Phage tail assembly chaperone (Kaistia): a nanobody design log

Target, the phage tail assembly chaperone from Kaistia: MATREDPDEATRFVWDAFWCLTTDRPVGFATGPIPWTAIDRFAIRHRLDDADSFERFHALIRAMDSTYLDHLEREREKARKDQPHNGNA
Starting design, a nanobody numbered sequentially along the chain: QVQLQESGGGLVQPGGSLRLSCAASGDIDSILGLGWYRQSPGKQRELVATILSGGLKLHVYSVKGRFTISRENAKNAWYLQMNSLKPEDTGVYYCHAFLFDGRDSWGQGTQVTVSS

Backbone model:
């Protein structure tokens, strides 16, 4: 029996999960992080509910989310620097 | 689209060292994270190490203390330093990239053989 902790399978699953979860960000915040409760519910739904599996999943999602939000902030800064003066200012 | 090319594989004696390189070309700025995988004869491909574009390391499996993943941004290159090599480390080593747009990419692999 293959273990649920197979690194190759877990990495592919976490990547897919990240893209699914990105729609669960709070709607009142333009670039808020993925909520812990969404991560937890997703993990439980997909049978990542033992402590080691959840801790790995949560840590990877948080790291991906942090990297993604930082990327978005860099793209936002790039657009601001490239913006000519607003004609409506 | 990102293309990945591994290099640095070869034949090495037990206890020796190798440094694998993964050179990336194309849409480099779209890489979210990069991982090294290996496939031993008759076995499934397994993750060895991964590093995110922000520099954070998430996994260094099965080879902790012997292998180290690193990145050199100036060359668009990632490395796997492999020390204290053992015959069970023999296999094809693959570079794999996850992109910010949800795509991924694999290299063709480089052979590492550890034998006397």
């Amino acid at each position: 029996m293959a273990t649920r902790e197979d690194p190759d399978e877990a990495t592919r699953f976490v990547w897919d999960a990240f893209w699914c979860l990105t729609t669960d960000r709070p709607v009142g915040f333009a670039t808020g992080p993925i909520p812990w409760t969404a991560i937890d519910r997703f993990a439980i739904r997909h049978r990542l509910d033992d402590a080691d599996s959840f801790e790995r999943f949560h840590a990877l999602i948080r790291a991906m989310d942090s990297t993604y939000l930082d990327h978005l902030e860099r793209e936002r800064e790039k657009a601001r620097k490239d913006q000519p003066h607003n004609g409506n200012a | 689209q990102v293309q990945l090319q591994e290099s640095g594989g070869g034949l090495v004696q037990p206890g020796g060292s190798l440094r694998l390189s993964c050179a990336a070309s194309g849409d480099i700025d779209s890489i979210l994270g990069l991982g090294w995988y290996r496939q031993s004869p008759g076995k499934q491909r397994e993750l060895v190490a991964t590093i995110l574009s922000g520099g954070l390391k998430l996994h260094v499996y099965s080879v902790k203390g012997r292998f180290t993943i690193s990145r050199e941004n100036a060359k668009n290159a990632w490395y796997l330093q492999m020390n204290s090599l053992k015959p069970e480390d023999t296999g094809v080593y693959y570079c794999h990239a996850f992109l910010f747009d949800g795509r991924d990419s694999w290299g063709q692999g480089t052979q590492v053989t550890v034998s006397s």
Structures and outcomes alike are computed here, by a model that scores predicted complexes; nothing has been measured.

The first candidate carries D29S, a swap in CDR1 of the binder that trades an acidic side chain for a small, uncharged one. Predicted affinity is essentially unchanged, and the starting design remains the running best. The model finds no reliable placement for the starting design, so there is no trustworthy earlier contact at D29 to compare. In the candidate, S29 only grazes the target's H71. A contact that slight may simply be too little to matter, whichever side chain is there.

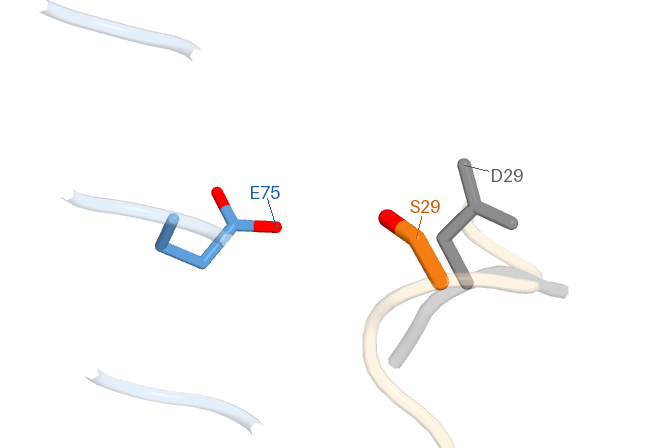
Close-up of D29S, with the old side chain in gray, the new one in orange and the target's E75 in blue. Only one of the repeated predictions is pictured each time, with dashes for its possible hydrogen bonds; only those that persist from model to model count as bonds in the text.

The next candidate combines G54S in CDR2 + F100Y in CDR3. It is predicted to bind better than the starting design and becomes the running best. The binder now has a believable pose: S54 hydrogen-bonds to the target's T67 and rests against it, while Y100 lies against T67, Y68 and H71. Serine brings a polar group that glycine lacks, which probably helps it pair with a threonine. The two swaps arrive together, so the gain can't be assigned to either one.

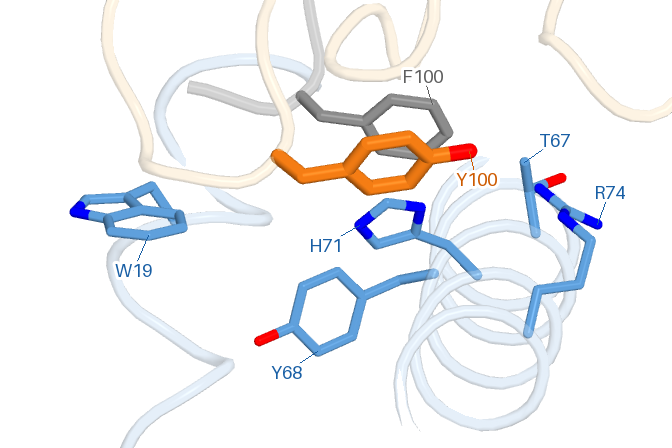
Close-up of F100Y, with the target's W19, T67, Y68, H71 and R74 drawn.

S53G changes the CDR2 residue next to S54, removing its side chain altogether. By the model, this candidate is less likely to bind, and the running best stays. S53 had only a light contact with the target's T67, and with G53 the model no longer settles on a dependable pose. Glycine also makes a loop more flexible, which may cost more here than the small lost contact.

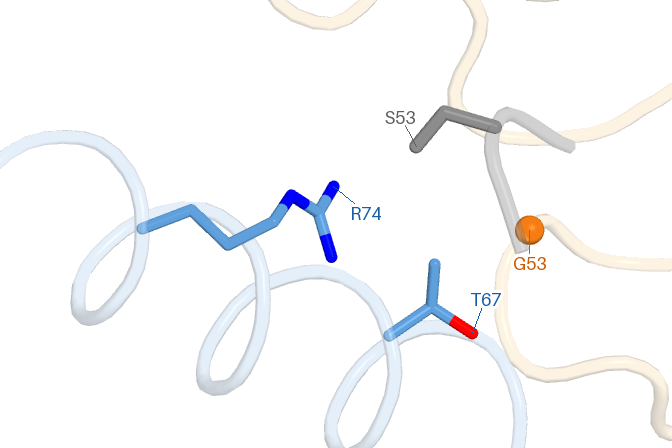
Close-up of S53G, with the target's T67 and R74 drawn.

Y100T replaces the CDR3 tyrosine with a much smaller side chain that is still polar. The swap is predicted to weaken binding greatly, so it is not carried forward. Y100 had been lying across the target's T67, Y68 and H71; with T100 no reliable interface remains. Threonine keeps a hydroxyl but has no ring, which suggests that the hydroxyl alone can't do tyrosine's work at this spot.

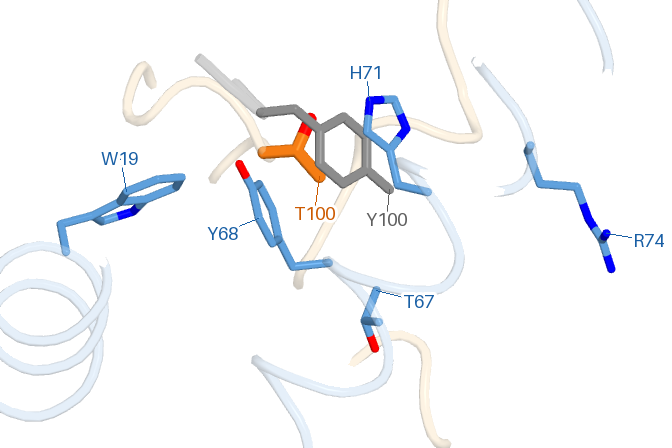
Close-up of Y100T, with the target's W19, T67, Y68, H71 and R74 drawn.

L52W puts a large aromatic side chain in place of a CDR2 leucine. It is expected to hurt binding, and the running best is kept. L52 sits among the target's W15, A63 and M64, a greasy patch that suits it well. Tryptophan is greasy too, yet the model finds no confident placement for it. Size is the likelier problem: the space that holds a leucine may not admit so bulky a ring system.

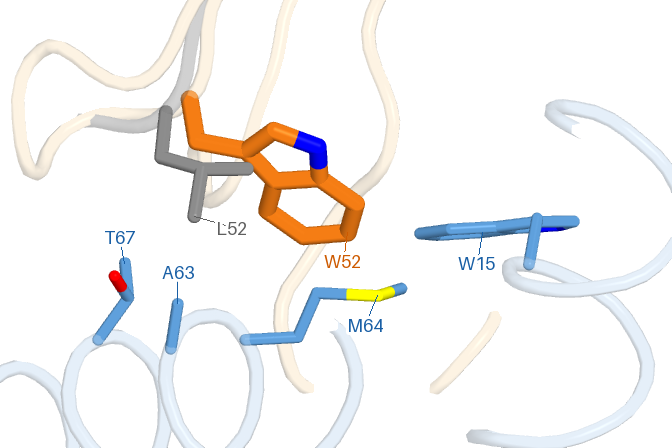
Close-up of L52W, with the target's W15, A63, M64 and T67 drawn.

F98I exchanges a CDR3 phenylalanine for a shorter, branched side chain that is just as water-shy. Predicted affinity decreases, and the design goes on with F98. That phenylalanine covers the target's W15, W19 and M64, whereas the model gives no dependable contacts for I98. Isoleucine probably doesn't reach far enough to cover the two tryptophans as well.

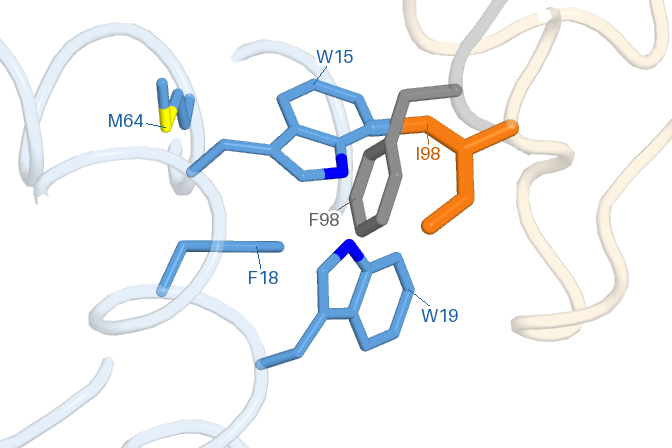
Close-up of F98I, with the target's W15, F18, W19 and M64 drawn.

D101Y, also in CDR3, turns a small acidic residue into a large aromatic one. The candidate is predicted to bind worse, so D101 stays. The aspartate had only a slight contact with the target's W19, and the variant has no trustworthy pose. With so little contact to lose, the drop isn't well explained; the added bulk may disturb the loop or its neighbors.

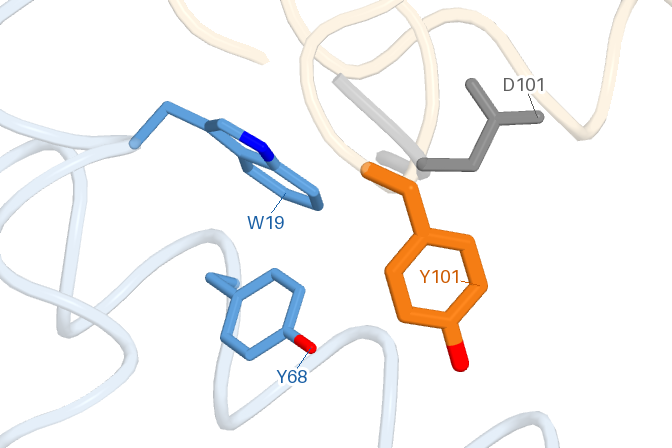
Close-up of D101Y, the variant laid onto the earlier design's pose, with the target's W19 and Y68 drawn.

Y100R returns to the CDR3 tyrosine and puts a long, positively charged side chain there. By the model it is far less likely to bind, and the running best is unchanged. The contacts of Y100 with the target's T67, Y68 and H71 have no reliable replacement. Arginine is long enough to reach them, but it is charged and lacks tyrosine's ring, and R74 of the target, also positive, is not far along the same helix. Those differences plausibly explain the loss.

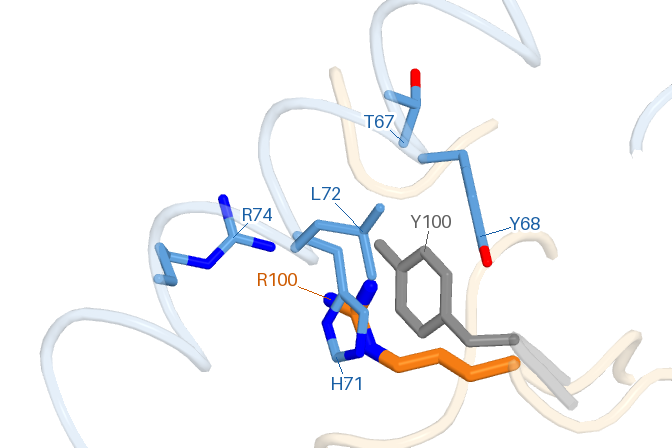
Close-up of Y100R, the variant laid onto the earlier design's pose, with the target's T67, Y68, H71, L72 and R74 drawn.

S53A takes the hydroxyl off the CDR2 serine and leaves a single methyl group. This swap is predicted to strengthen binding, and the candidate with A53 becomes the running best. The listed contact is the same before and after, a light touch on the target's T67, so it doesn't account for the gain. One possibility is that S53 was burying a polar group without a partner, a cost that alanine avoids.

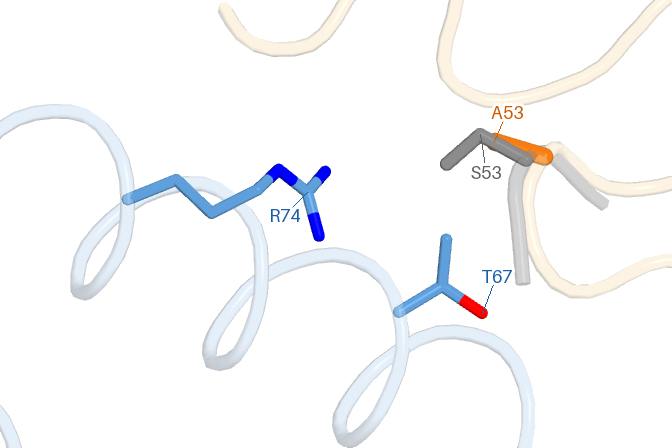
Close-up of S53A, with the target's T67 and R74 drawn.

H96Y swaps a CDR3 histidine for a larger aromatic residue. It is expected to hurt, and H96 is retained. The histidine hydrogen-bonds to the target's R12; Y96 loses that bond and merely grazes W15. A weak touch on a tryptophan is probably poor payment for a lost polar interaction.

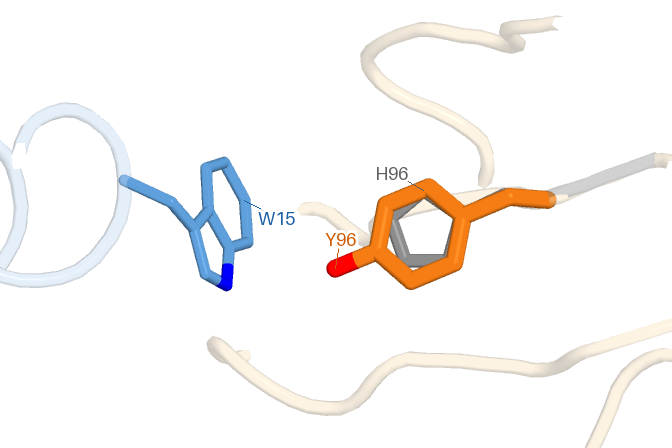
Close-up of H96Y, the old binder laid onto the new pose, with the target's W15 drawn.

A53K places a long, positively charged side chain at the CDR2 position that now holds alanine. Predicted affinity falls sharply, and A53 stays in the running best. The alanine's light contact with the target's T67 gives way to no dependable pose at all. Lysine is both much bigger and charged, and either property could be hard to fit where a methyl group sits close to the target.

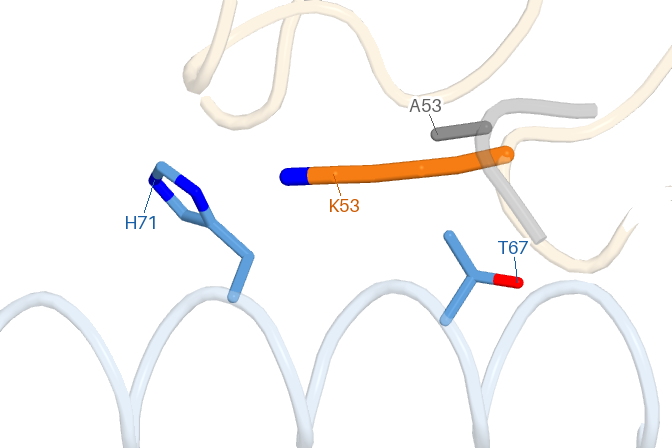
Close-up of A53K, with the target's T67 and H71 drawn.

The next candidate joins L58F in CDR2 + F98K in CDR3. Together they are predicted to improve binding, and the pair is carried forward. L58 touched only the target's L60, while F58 reaches T11, R56 and L60. K98 still lies along W15 and W19, as F98 did, perhaps because lysine's long carbon chain can cover a ring while its charge stays near the rings' electron-rich faces. The whole pose also shifts: the backbone of the binder's H59 gains a hydrogen bond to R56, and Y61 now meets P7, but Y100 no longer touches T67. Neither swap can be credited alone.

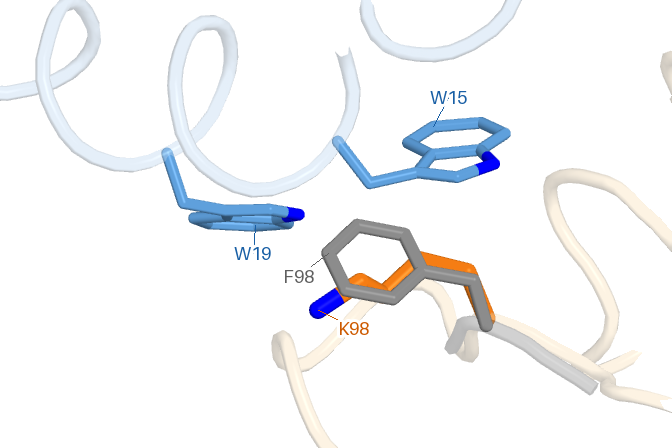
Close-up of F98K, with the target's W15 and W19 drawn.

S54N gives the CDR2 serine's place to a larger side chain that can also hydrogen-bond. The model predicts weaker binding, and S54 is kept. Surprisingly, N54 keeps both the hydrogen bond to the target's T67 and the packing against it. The losses lie elsewhere: F58 leaves T11, the backbone of H59 loses its hydrogen bond to R56, and Y61 leaves D8. Asparagine's extra size may nudge the binder off its best fit.

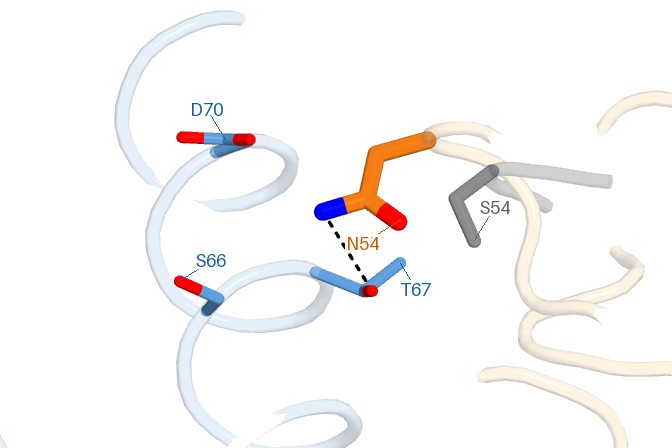
Close-up of S54N, with the target's S66, T67 and D70 drawn.

G33R in CDR1 + L56I in CDR2 are tried together. The candidate is predicted to bind far worse, so neither swap is adopted. G33 lightly touches the target's W15, and L56 rests on A63; the variant has no reliable pose to show what replaces them. Arginine adds a great deal of bulk and a charge where there was no side chain, which looks like the larger disturbance, but the pairing leaves that unproven.

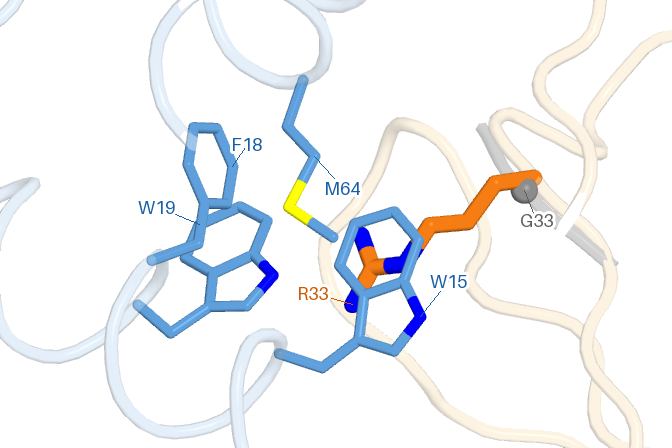
Close-up of G33R, the variant laid onto the earlier design's pose, with the target's W15, F18, W19 and M64 drawn.

S54G + Y100F puts the starting residues back at both of these positions, one in CDR2 and one in CDR3. Predicted binding drops by a wide margin, and the running best holds. S54 had its hydrogen bond and packing with the target's T67, and Y100 lay on Y68 and H71; none of this survives in a dependable form. Both swaps remove a hydroxyl, so lost polarity is a reasonable suspect, though the share of each is unknown.

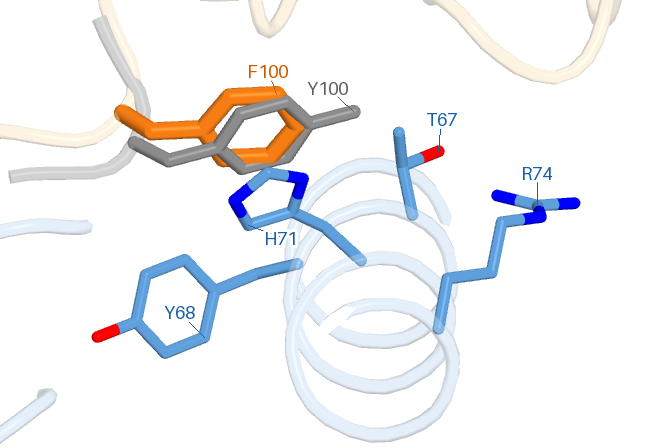
Close-up of Y100F, with the target's T67, Y68, H71 and R74 drawn.

L56V trims a CDR2 leucine to a slightly smaller side chain that is equally greasy. It is expected to help, and V56 enters the running best. Before and after, the residue rests on the target's A63, so the contacts don't explain the gain. A more compact side chain may simply sit better against a residue as small as alanine.

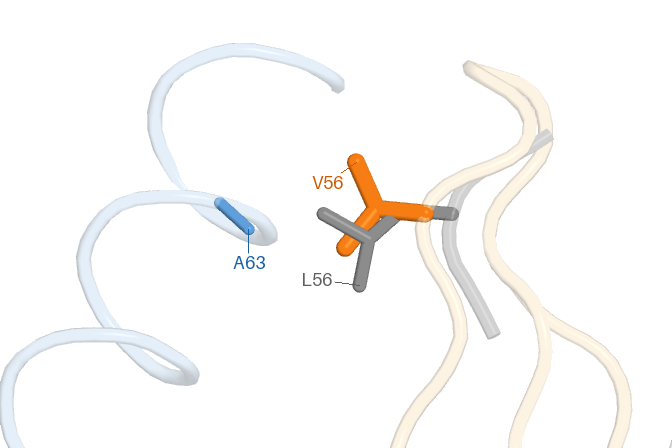
Close-up of L56V, with the target's A63 drawn.

L52D in CDR2 + K98Q in CDR3 change two residues that both touch W15. The candidate is predicted to bind much worse and is dropped. L52 had packed against the target's W15, A63 and M64, and K98 against W15 and W19; with D52 and Q98 the model offers no confident interface. An acid in a greasy patch is a likely liability, and glutamine is shorter than lysine and uncharged, but the two effects can't be separated.

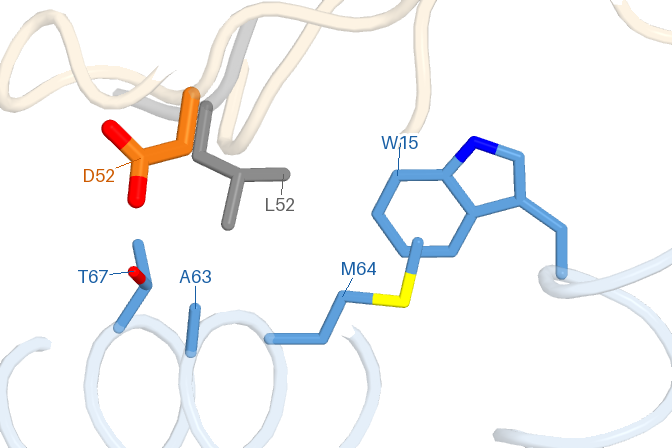
Close-up of L52D, the variant laid onto the earlier design's pose, with the target's W15, A63, M64 and T67 drawn.

The overall best is therefore the candidate that added L56V. It differs from the starting design by S53A + G54S + L56V + L58F + F98K + F100Y, and is predicted to bind far better, through an interface the model holds with moderate confidence.
Final design: QVQLQESGGGLVQPGGSLRLSCAASGDIDSILGLGWYRQSPGKQRELVATILASGVKFHVYSVKGRFTISRENAKNAWYLQMNSLKPEDTGVYYCHAKLYDGRDSWGQGTQVTVSS

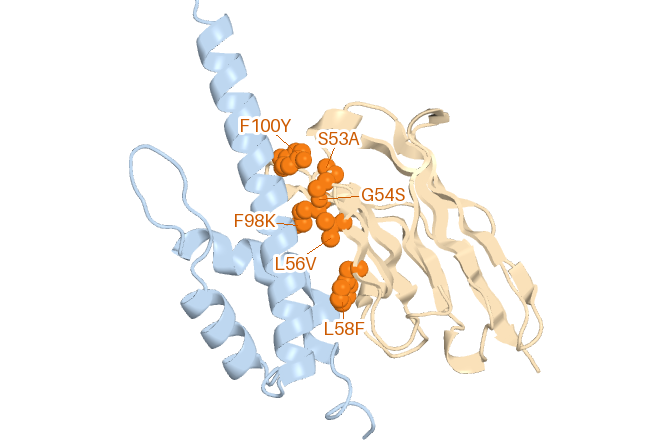
The whole final complex, with the target in pale blue, the binder in pale orange and the side chains that differ from the start as orange spheres.

What this target wants, as far as the predictions go, is a binder that fits closely against two of its helices, one carrying W15 and W19 and the other running from R56 to H71. At the greasy center, position 52 favors leucine: tryptophan does worse, and aspartate fails in a pair. Beside it, position 56 favors a compact greasy residue, with valine ahead of leucine. Position 53 needs something small, and alanine beats serine, glycine and especially lysine. Position 54 favors serine, hydrogen-bonded to T67, over the larger asparagine.

In CDR3, position 100 favors tyrosine against Y68 and H71; threonine and arginine are both much worse, while phenylalanine's failure came alongside S54G. Position 98 calls for a side chain long enough to cover W15 and W19. Phenylalanine and lysine both do so, although lysine's gain came with F58, which itself reaches T11, R56 and L60. Histidine at 96 and aspartate at 101 are each favored over tyrosine.

The predictions advise against bulk or charge where the fit is tight, as at 53, and against shortening the side chains that cover the aromatic residues. They also show that keeping a contact is not enough: S54N holds on to T67 and still loses ground because the rest of the interface loosens.